Interviewer: The target is 4a-hydroxytetrahydrobiopterin dehydratase from Nitrobacteraceae.

Target sequence: MAFEALFAKDLAKDLDKTPASLDELRTRVFYALQRHPLCRQVEFDIVSTPRTRRTNWTVSLHSVQPGALWTAHEIVADIQEAYELAAAA

Starting minibinder: QSSIIVILTKSEYAKFLKEQIKQIEEQQEEYSKENPGLSKKERAKRNTFFKNMKKEYKDELEEVEN

This is the structural model for those sequences.
Amino acid sequence: MAFEALFAKDLAKDLDKTPASLDELRTRVFYALQRHPLCRQVEFDIVSTPRTRRTNWTVSLHSVQPGALWTAHEIVADIQEAYELAAAA
Amino acid sequence: QSSIIVILTKSEYAKFLKEQIKQIEEQQEEYSKENPGLSKKERAKRNTFFKNMKKEYKDELEEVEN
């Protein structure tokens, strides 16, 4: 993740992250994982966190095959760079 | 599974981050058991990946605790 800095620089527009609801985040994470065969069995929870410098949400992954772990984390990180959790309405 | 987990305090978040780091270390160990035939280069790349994942959580943990 840290050495994807070239992508991170292209995503330096993180200040313009798209607000997304819980359901939108869950849906985006779910379908992104479904597209990768090793990640189709992955289960997850959306975790709302206190806001830090980089994010206000993350994902707790479970039922991850060892071979899928880093792929699943990369997928989630890409979504975290594009989307922030909107304030609960 | 579709639940959301709400972490309200920095203390709870620090605990969550520590648990994530521990899980990464356990998953790295388990990965090595399931993939014993990796070349030296492949092992180095995987070790670097897990190190970078832990670094992200460790950096976040430092921010939360400071």

Designer: Every structure and outcome here is a computer prediction, with binding judged by a modelled interface rather than measured.

Interviewer: What happens when the binder's arginine 46, in its second helix, goes to phenylalanine?

Designer: The candidate is level by the score. Neither version has a reliable placement on the target, so there are no contacts to compare. The start remains the running best.

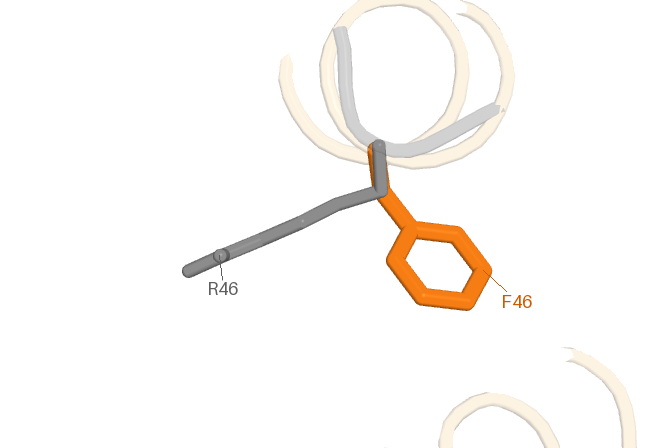
Arginine 46 to phenylalanine, with no target residue near enough to draw; close-ups show old side chains gray, new ones orange and target residues blue. Throughout, dashed lines are the polar contacts of just the one model drawn; the text follows the consensus of the predictions, so the two can differ.

Interviewer: And isoleucine 7 to arginine, in the binder's strand?

Designer: That is expected to hurt, and is dropped. The placement is uncertain before and after, so contacts offer no explanation.

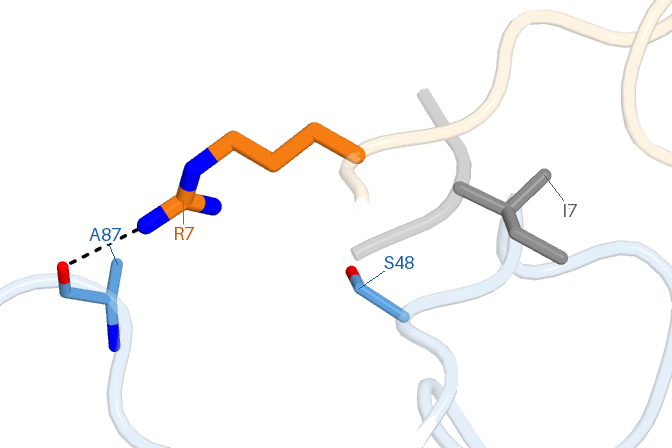
Isoleucine 7 to arginine, with target Ser48 and Ala87.

Interviewer: What about glutamine 27 to tyrosine, in the first helix?

Designer: This candidate is superior by the score and becomes the running best. The binder now has a credible placement, with Tyr27 against the target's Leu69. An aromatic ring probably covers that hydrophobic side chain better than a polar amide can.

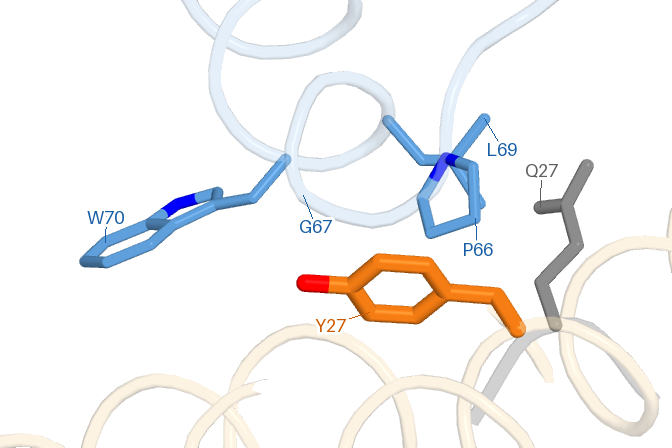
Glutamine 27 to tyrosine, with target Pro66, Gly67, Leu69 and Trp70.

Interviewer: Next come glutamate 34 to glutamine, phenylalanine 49 to glutamine and asparagine 52 to glutamine.

Designer: Together they are expected to help, and all are kept. Position 34 still grazes the target's Pro66. Position 49 keeps target Trp70 but loses His73, while Gln52 begins to brush Trp70. The binder also shifts, bringing its Tyr27 onto target Val64 and its Met53 onto Leu69 and Trp70. That hydrophobic contact may explain the gain, but no single edit can be credited.

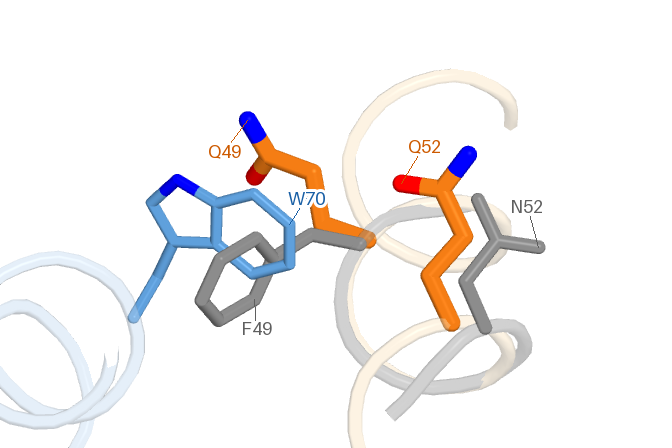
Phenylalanine 49 to glutamine and asparagine 52 to glutamine, with target Trp70.

Interviewer: How about serine 2 to lysine, glutamate 56 to serine and glutamate 60 to glutamine?

Designer: The result is far inferior by the score, and is discarded. Ser2 lightly touches target Asp45 in the running best, while Glu56 and Glu60 hydrogen-bond to target His73 and Thr52. With the edits, the placement becomes unreliable. Serine may be too short to reach His73, though any of the edits could be responsible.

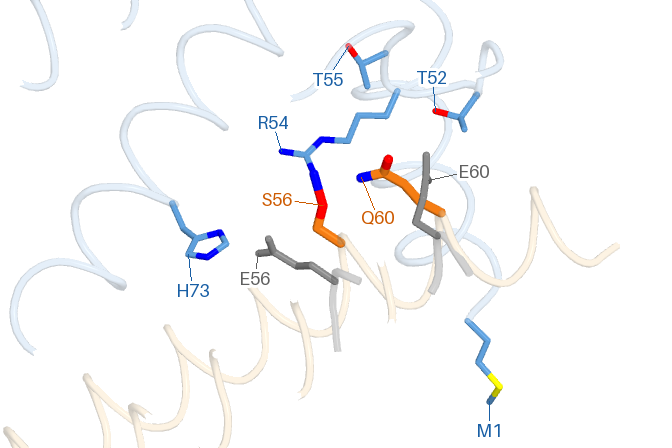
Glutamate 60 to glutamine and glutamate 56 to serine, with target residues including Thr52 and His73.

Interviewer: Glutamate 30 to phenylalanine, in the first helix?

Designer: It is expected to hurt badly, so glutamate stays. Glu30 rests against the target's Pro66, whereas the phenylalanine version finds no dependable position. Rings often pair well with proline, but this one may be too bulky for the spot.

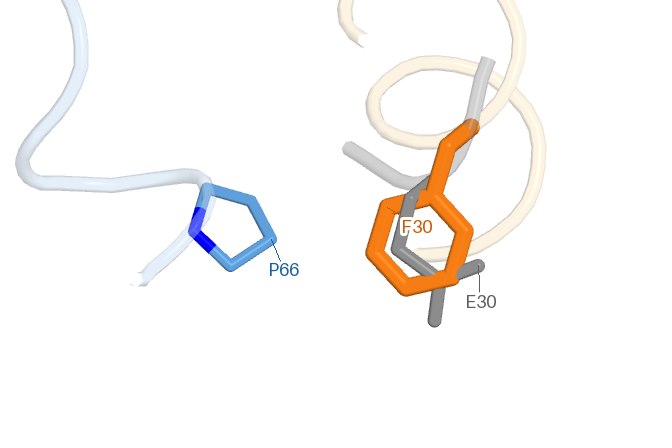
Glutamate 30 to phenylalanine, with target Pro66.

Interviewer: Back in the strand, what of isoleucine 5 to leucine with valine 6 to serine?

Designer: By the score it is about a tie, and the running best stands. Ile5 contacts target Asp45 and Val47 and makes backbone hydrogen bonds with Ile46 and Ser48. Leu5 loses those bonds but reaches more widely, including to target Leu22 and Leu85, while Ser6 takes up the bond to Ser48. Meanwhile, the binder's first helix loses contacts with target Val64 and Pro66, so gains and losses may cancel.

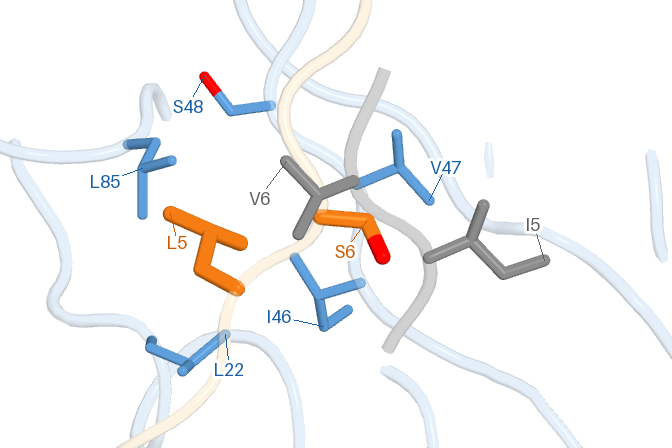
Isoleucine 5 to leucine and valine 6 to serine, with target Leu22, Ile46, Val47, Ser48 and Leu85.

Interviewer: And methionine 53 to lysine with glutamate 56 to aspartate?

Designer: That pair is far inferior by the score and is rejected. Met53 lies against the target's Leu69, Trp70 and His73, and Glu56 bonds to His73; afterwards, no placement is convincing. Lysine brings charge to a largely hydrophobic patch and aspartate has less reach, so either could be at fault.

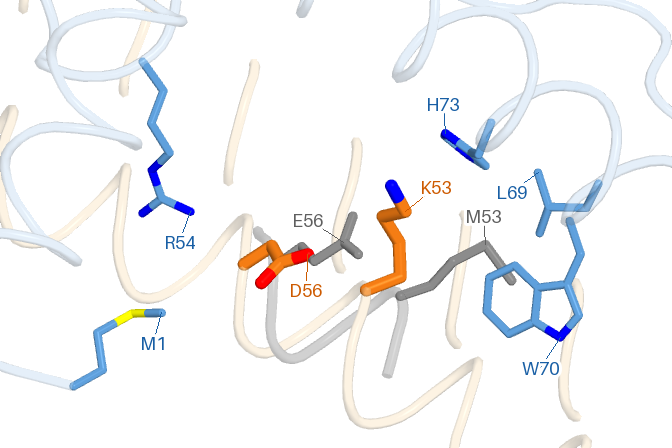
Methionine 53 to lysine and glutamate 56 to aspartate, with target residues including Leu69, Trp70 and His73.

Interviewer: What do isoleucine 4 to leucine and tyrosine 31 to phenylalanine do?

Designer: They are expected to help, giving a new running best. Leu4 keeps the contact with target Leu22 and adds Ile46, perhaps because its branch sits farther from the backbone. Phe31 covers target Pro66 and Gly67 as tyrosine does, so the hydroxyl seems dispensable. The binder's Ser3 and Arg46 gain hydrogen bonds to target Asp45 and the Gly67 backbone, respectively, while its Tyr27 loses one to Val64. The edits' contributions cannot be separated.

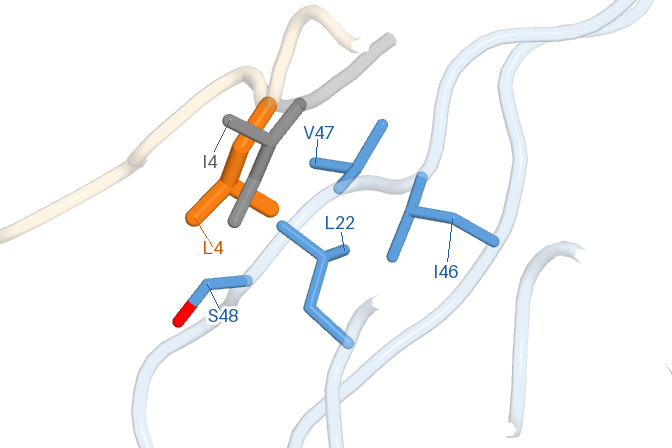
Isoleucine 4 to leucine, with target Leu22, Ile46, Val47 and Ser48.

Interviewer: Then phenylalanine 16 to isoleucine with methionine 53 to tryptophan?

Designer: Expect these to hurt greatly; neither is kept. The binder no longer settles reliably, where before Phe16 meets target Val47 and Thr58, and Met53 fits against Leu69, Trp70 and His73. Both replacements are hydrophobic, so shape is a likely problem: isoleucine may underfill its site, or tryptophan overcrowd its own.

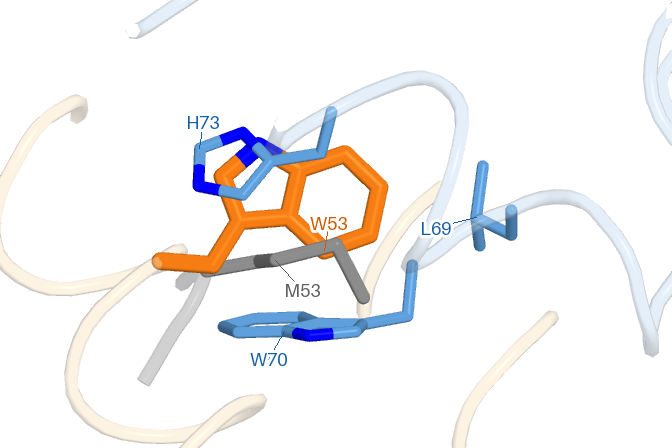
Methionine 53 to tryptophan, with target Leu69, Trp70 and His73.

Interviewer: Tyrosine 13 to histidine, in the first helix?

Designer: Histidine is superior by the score and joins the running best. Both rings lie against the target's Thr49 and Pro50. The binder's Ile7 gains contact with Thr49, while its Glu60 loses the hydrogen bond to target Thr52. A smaller ring may let this loop sit closer, but the contacts do not clearly explain the gain.

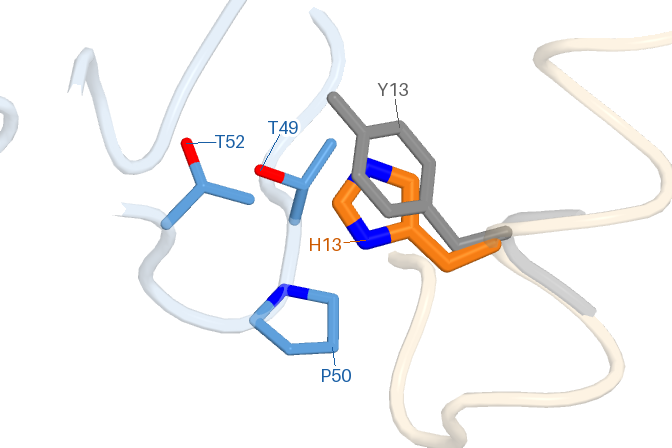
Tyrosine 13 to histidine, with target Thr49, Pro50 and Thr52.

Interviewer: How does leucine 4 to serine fare with isoleucine 7 to leucine?

Designer: It is far inferior by the score, and is set aside. Ser4 only grazes target Leu22 and loses Ile46. Leu7 keeps target Thr49 and Pro50, but the Val47 contact and Ser48 backbone bond pass to the binder's Leu8. Its Ser2 and Ser3 also lose their hydrogen bonds to the target. The strand appears to slip, plausibly for want of a hydrophobic anchor at position 4.

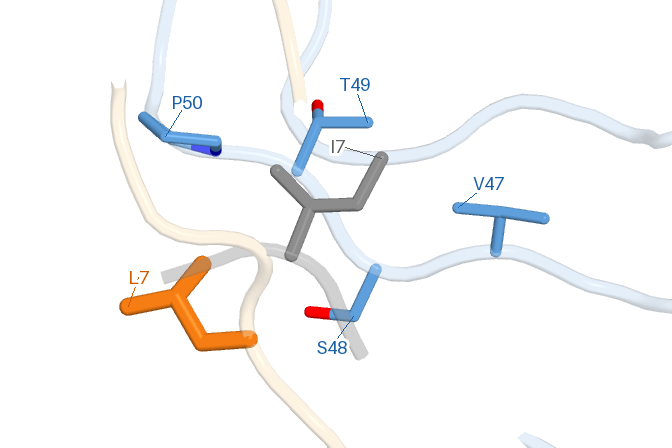
Isoleucine 7 to leucine, with target Val47, Ser48, Thr49 and Pro50.

Interviewer: What about serine 2 to glutamine and glutamine 49 to isoleucine?

Designer: This candidate is expected to hurt considerably and goes no further. Ser2 hydrogen-bonds to target Arg26, which Gln2 merely brushes. Ile49 retains the contact with target Trp70. The binder's Tyr57 replaces Glu56 in bonding to target His73, and its Tyr27 regains the bond to Val64. The lost bonds may matter more than the new ones, but the cause is unresolved.

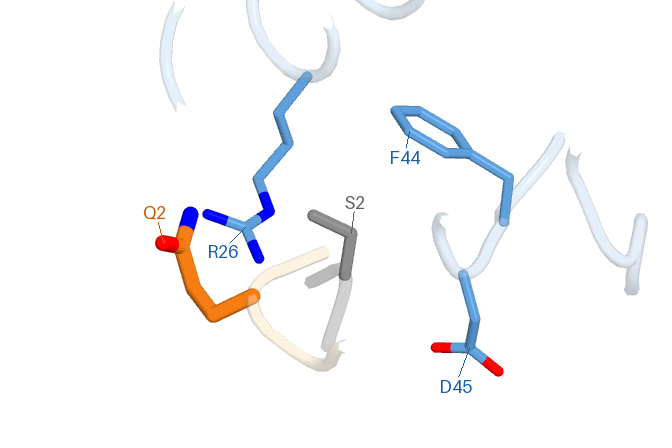
Serine 2 to glutamine, with target Arg26, Phe44 and Asp45.

Interviewer: And serine 3 to glycine with lysine 51 to glutamate?

Designer: The pair is superior by the score and is carried forward. Gly3, just before the strand, bonds to target Asp45 through its backbone and preserves serine's backbone bond with Ile46. Position 51 has no consistent target contact either way. Glycine's flexibility might ease strand pairing, or the charge reversal might act indirectly.

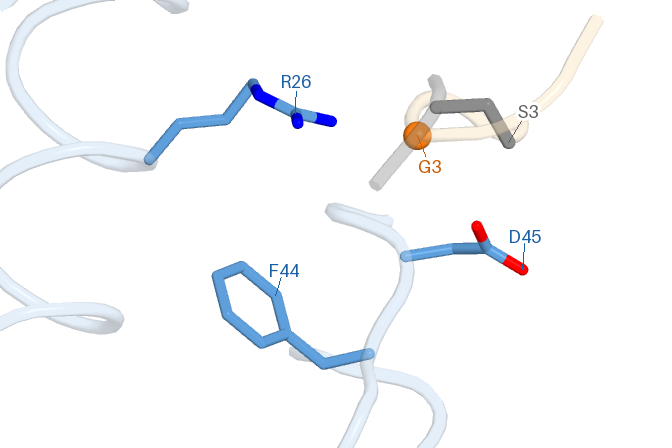
Serine 3 to glycine, with target Arg26, Phe44 and Asp45.

Interviewer: Phenylalanine 31 to leucine with glutamine 34 to lysine?

Designer: They are expected to hurt severely, so both are dropped. The old side chains contact target Pro66, with Phe31 also covering Gly67; neither replacement holds on to the target. Farther away, the binder's Gly3 switches its backbone bond from target Ile46 to Phe44, and its Leu4 loses Leu22 and Ile46. A flat ring may suit the proline-glycine surface better, though lysine could contribute to the loss.

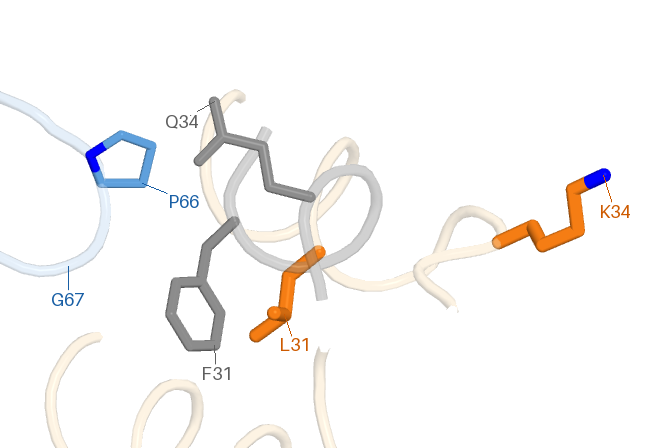
Phenylalanine 31 to leucine and glutamine 34 to lysine, with target Pro66 and Gly67.

Interviewer: What does isoleucine 7 to leucine do alone?

Designer: It leaves the score essentially unchanged, and isoleucine stays. Leu7 keeps target Val47, Thr49 and the Ser48 backbone bond but loses Pro50, while the binder's Phe16 gains target Ser60. This tolerance points to leucine 4 to serine as the likelier cause of the earlier drop, although the background differs slightly.

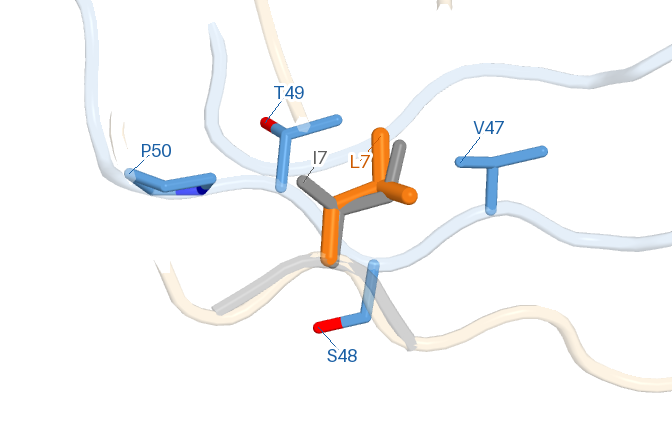
Isoleucine 7 to leucine, with target Val47, Ser48, Thr49 and Pro50.

Interviewer: And phenylalanine 16 to leucine with glutamate 63 to glutamine?

Designer: That is far inferior by the score and is not kept. Phe16 covers target Val47 and Thr58, while Glu63 contacts target Thr52 and Arg53 and bonds to the latter's backbone. The edited binder has no trustworthy placement. Losing the ring or the negative charge beside arginine could explain it.

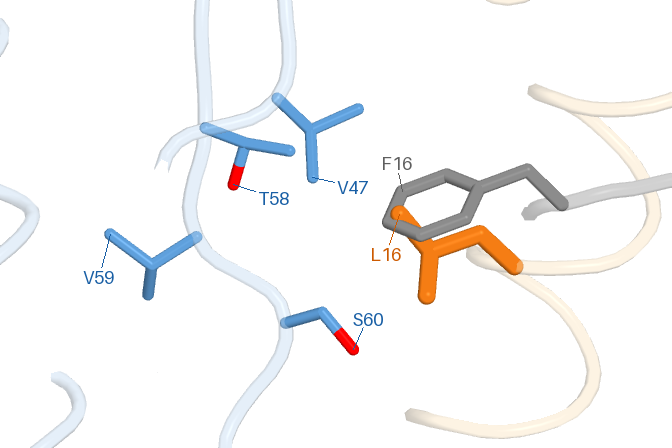
Phenylalanine 16 to leucine, with target Val47, Thr58, Val59 and Ser60.

Interviewer: Which design is best overall?

Designer: The one completed by serine 3 to glycine and lysine 51 to glutamate. It is far superior to the start by the score, with a confidently predicted interface.

Final sequence: QSGLIVILTKSEHAKFLKEQIKQIEEYQEEFSKQNPGLSKKERAKRNTQFEQMKKEYKDELEEVEN

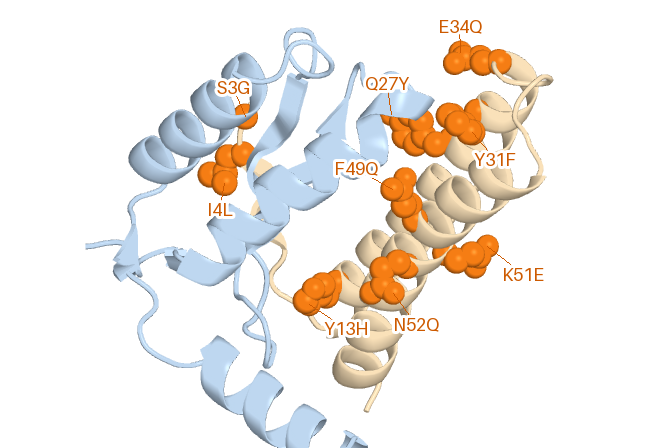
The final complex, with the target pale blue, the binder pale orange and side chains that differ from the start as orange spheres.

Interviewer: So what does this target want from a binder?

Designer: The predictions favor backbone pairing with target Ile46 and Ser48 through binder positions 3, 5 and 7. Around that strand they favor leucine at 4 against target Leu22 and Ile46, branched hydrophobic side chains at 5 and 7, histidine at 13 beside target Pro50, and phenylalanine at 16 over Val47 and Thr58.

On the target's Pro66 to His73 helix, they favor aromatic rings at binder positions 27 and 31, Phe50 against target Leu69, and flexible Met53 across Leu69, Trp70 and His73. The binder's Glu30 and Gln34 flank target Pro66, its Gln49 and Gln52 meet Trp70, and its glutamates at 56, 60 and 63 reach His73, Thr52 and Arg53.

They disfavor arginine at 7 and phenylalanine at 30. Less certainly, since these edits come in combinations, they argue against serine at 4, longer side chains at 2, removing the rings at 16 or 31, charge or bulk at 53, and shortening Glu56.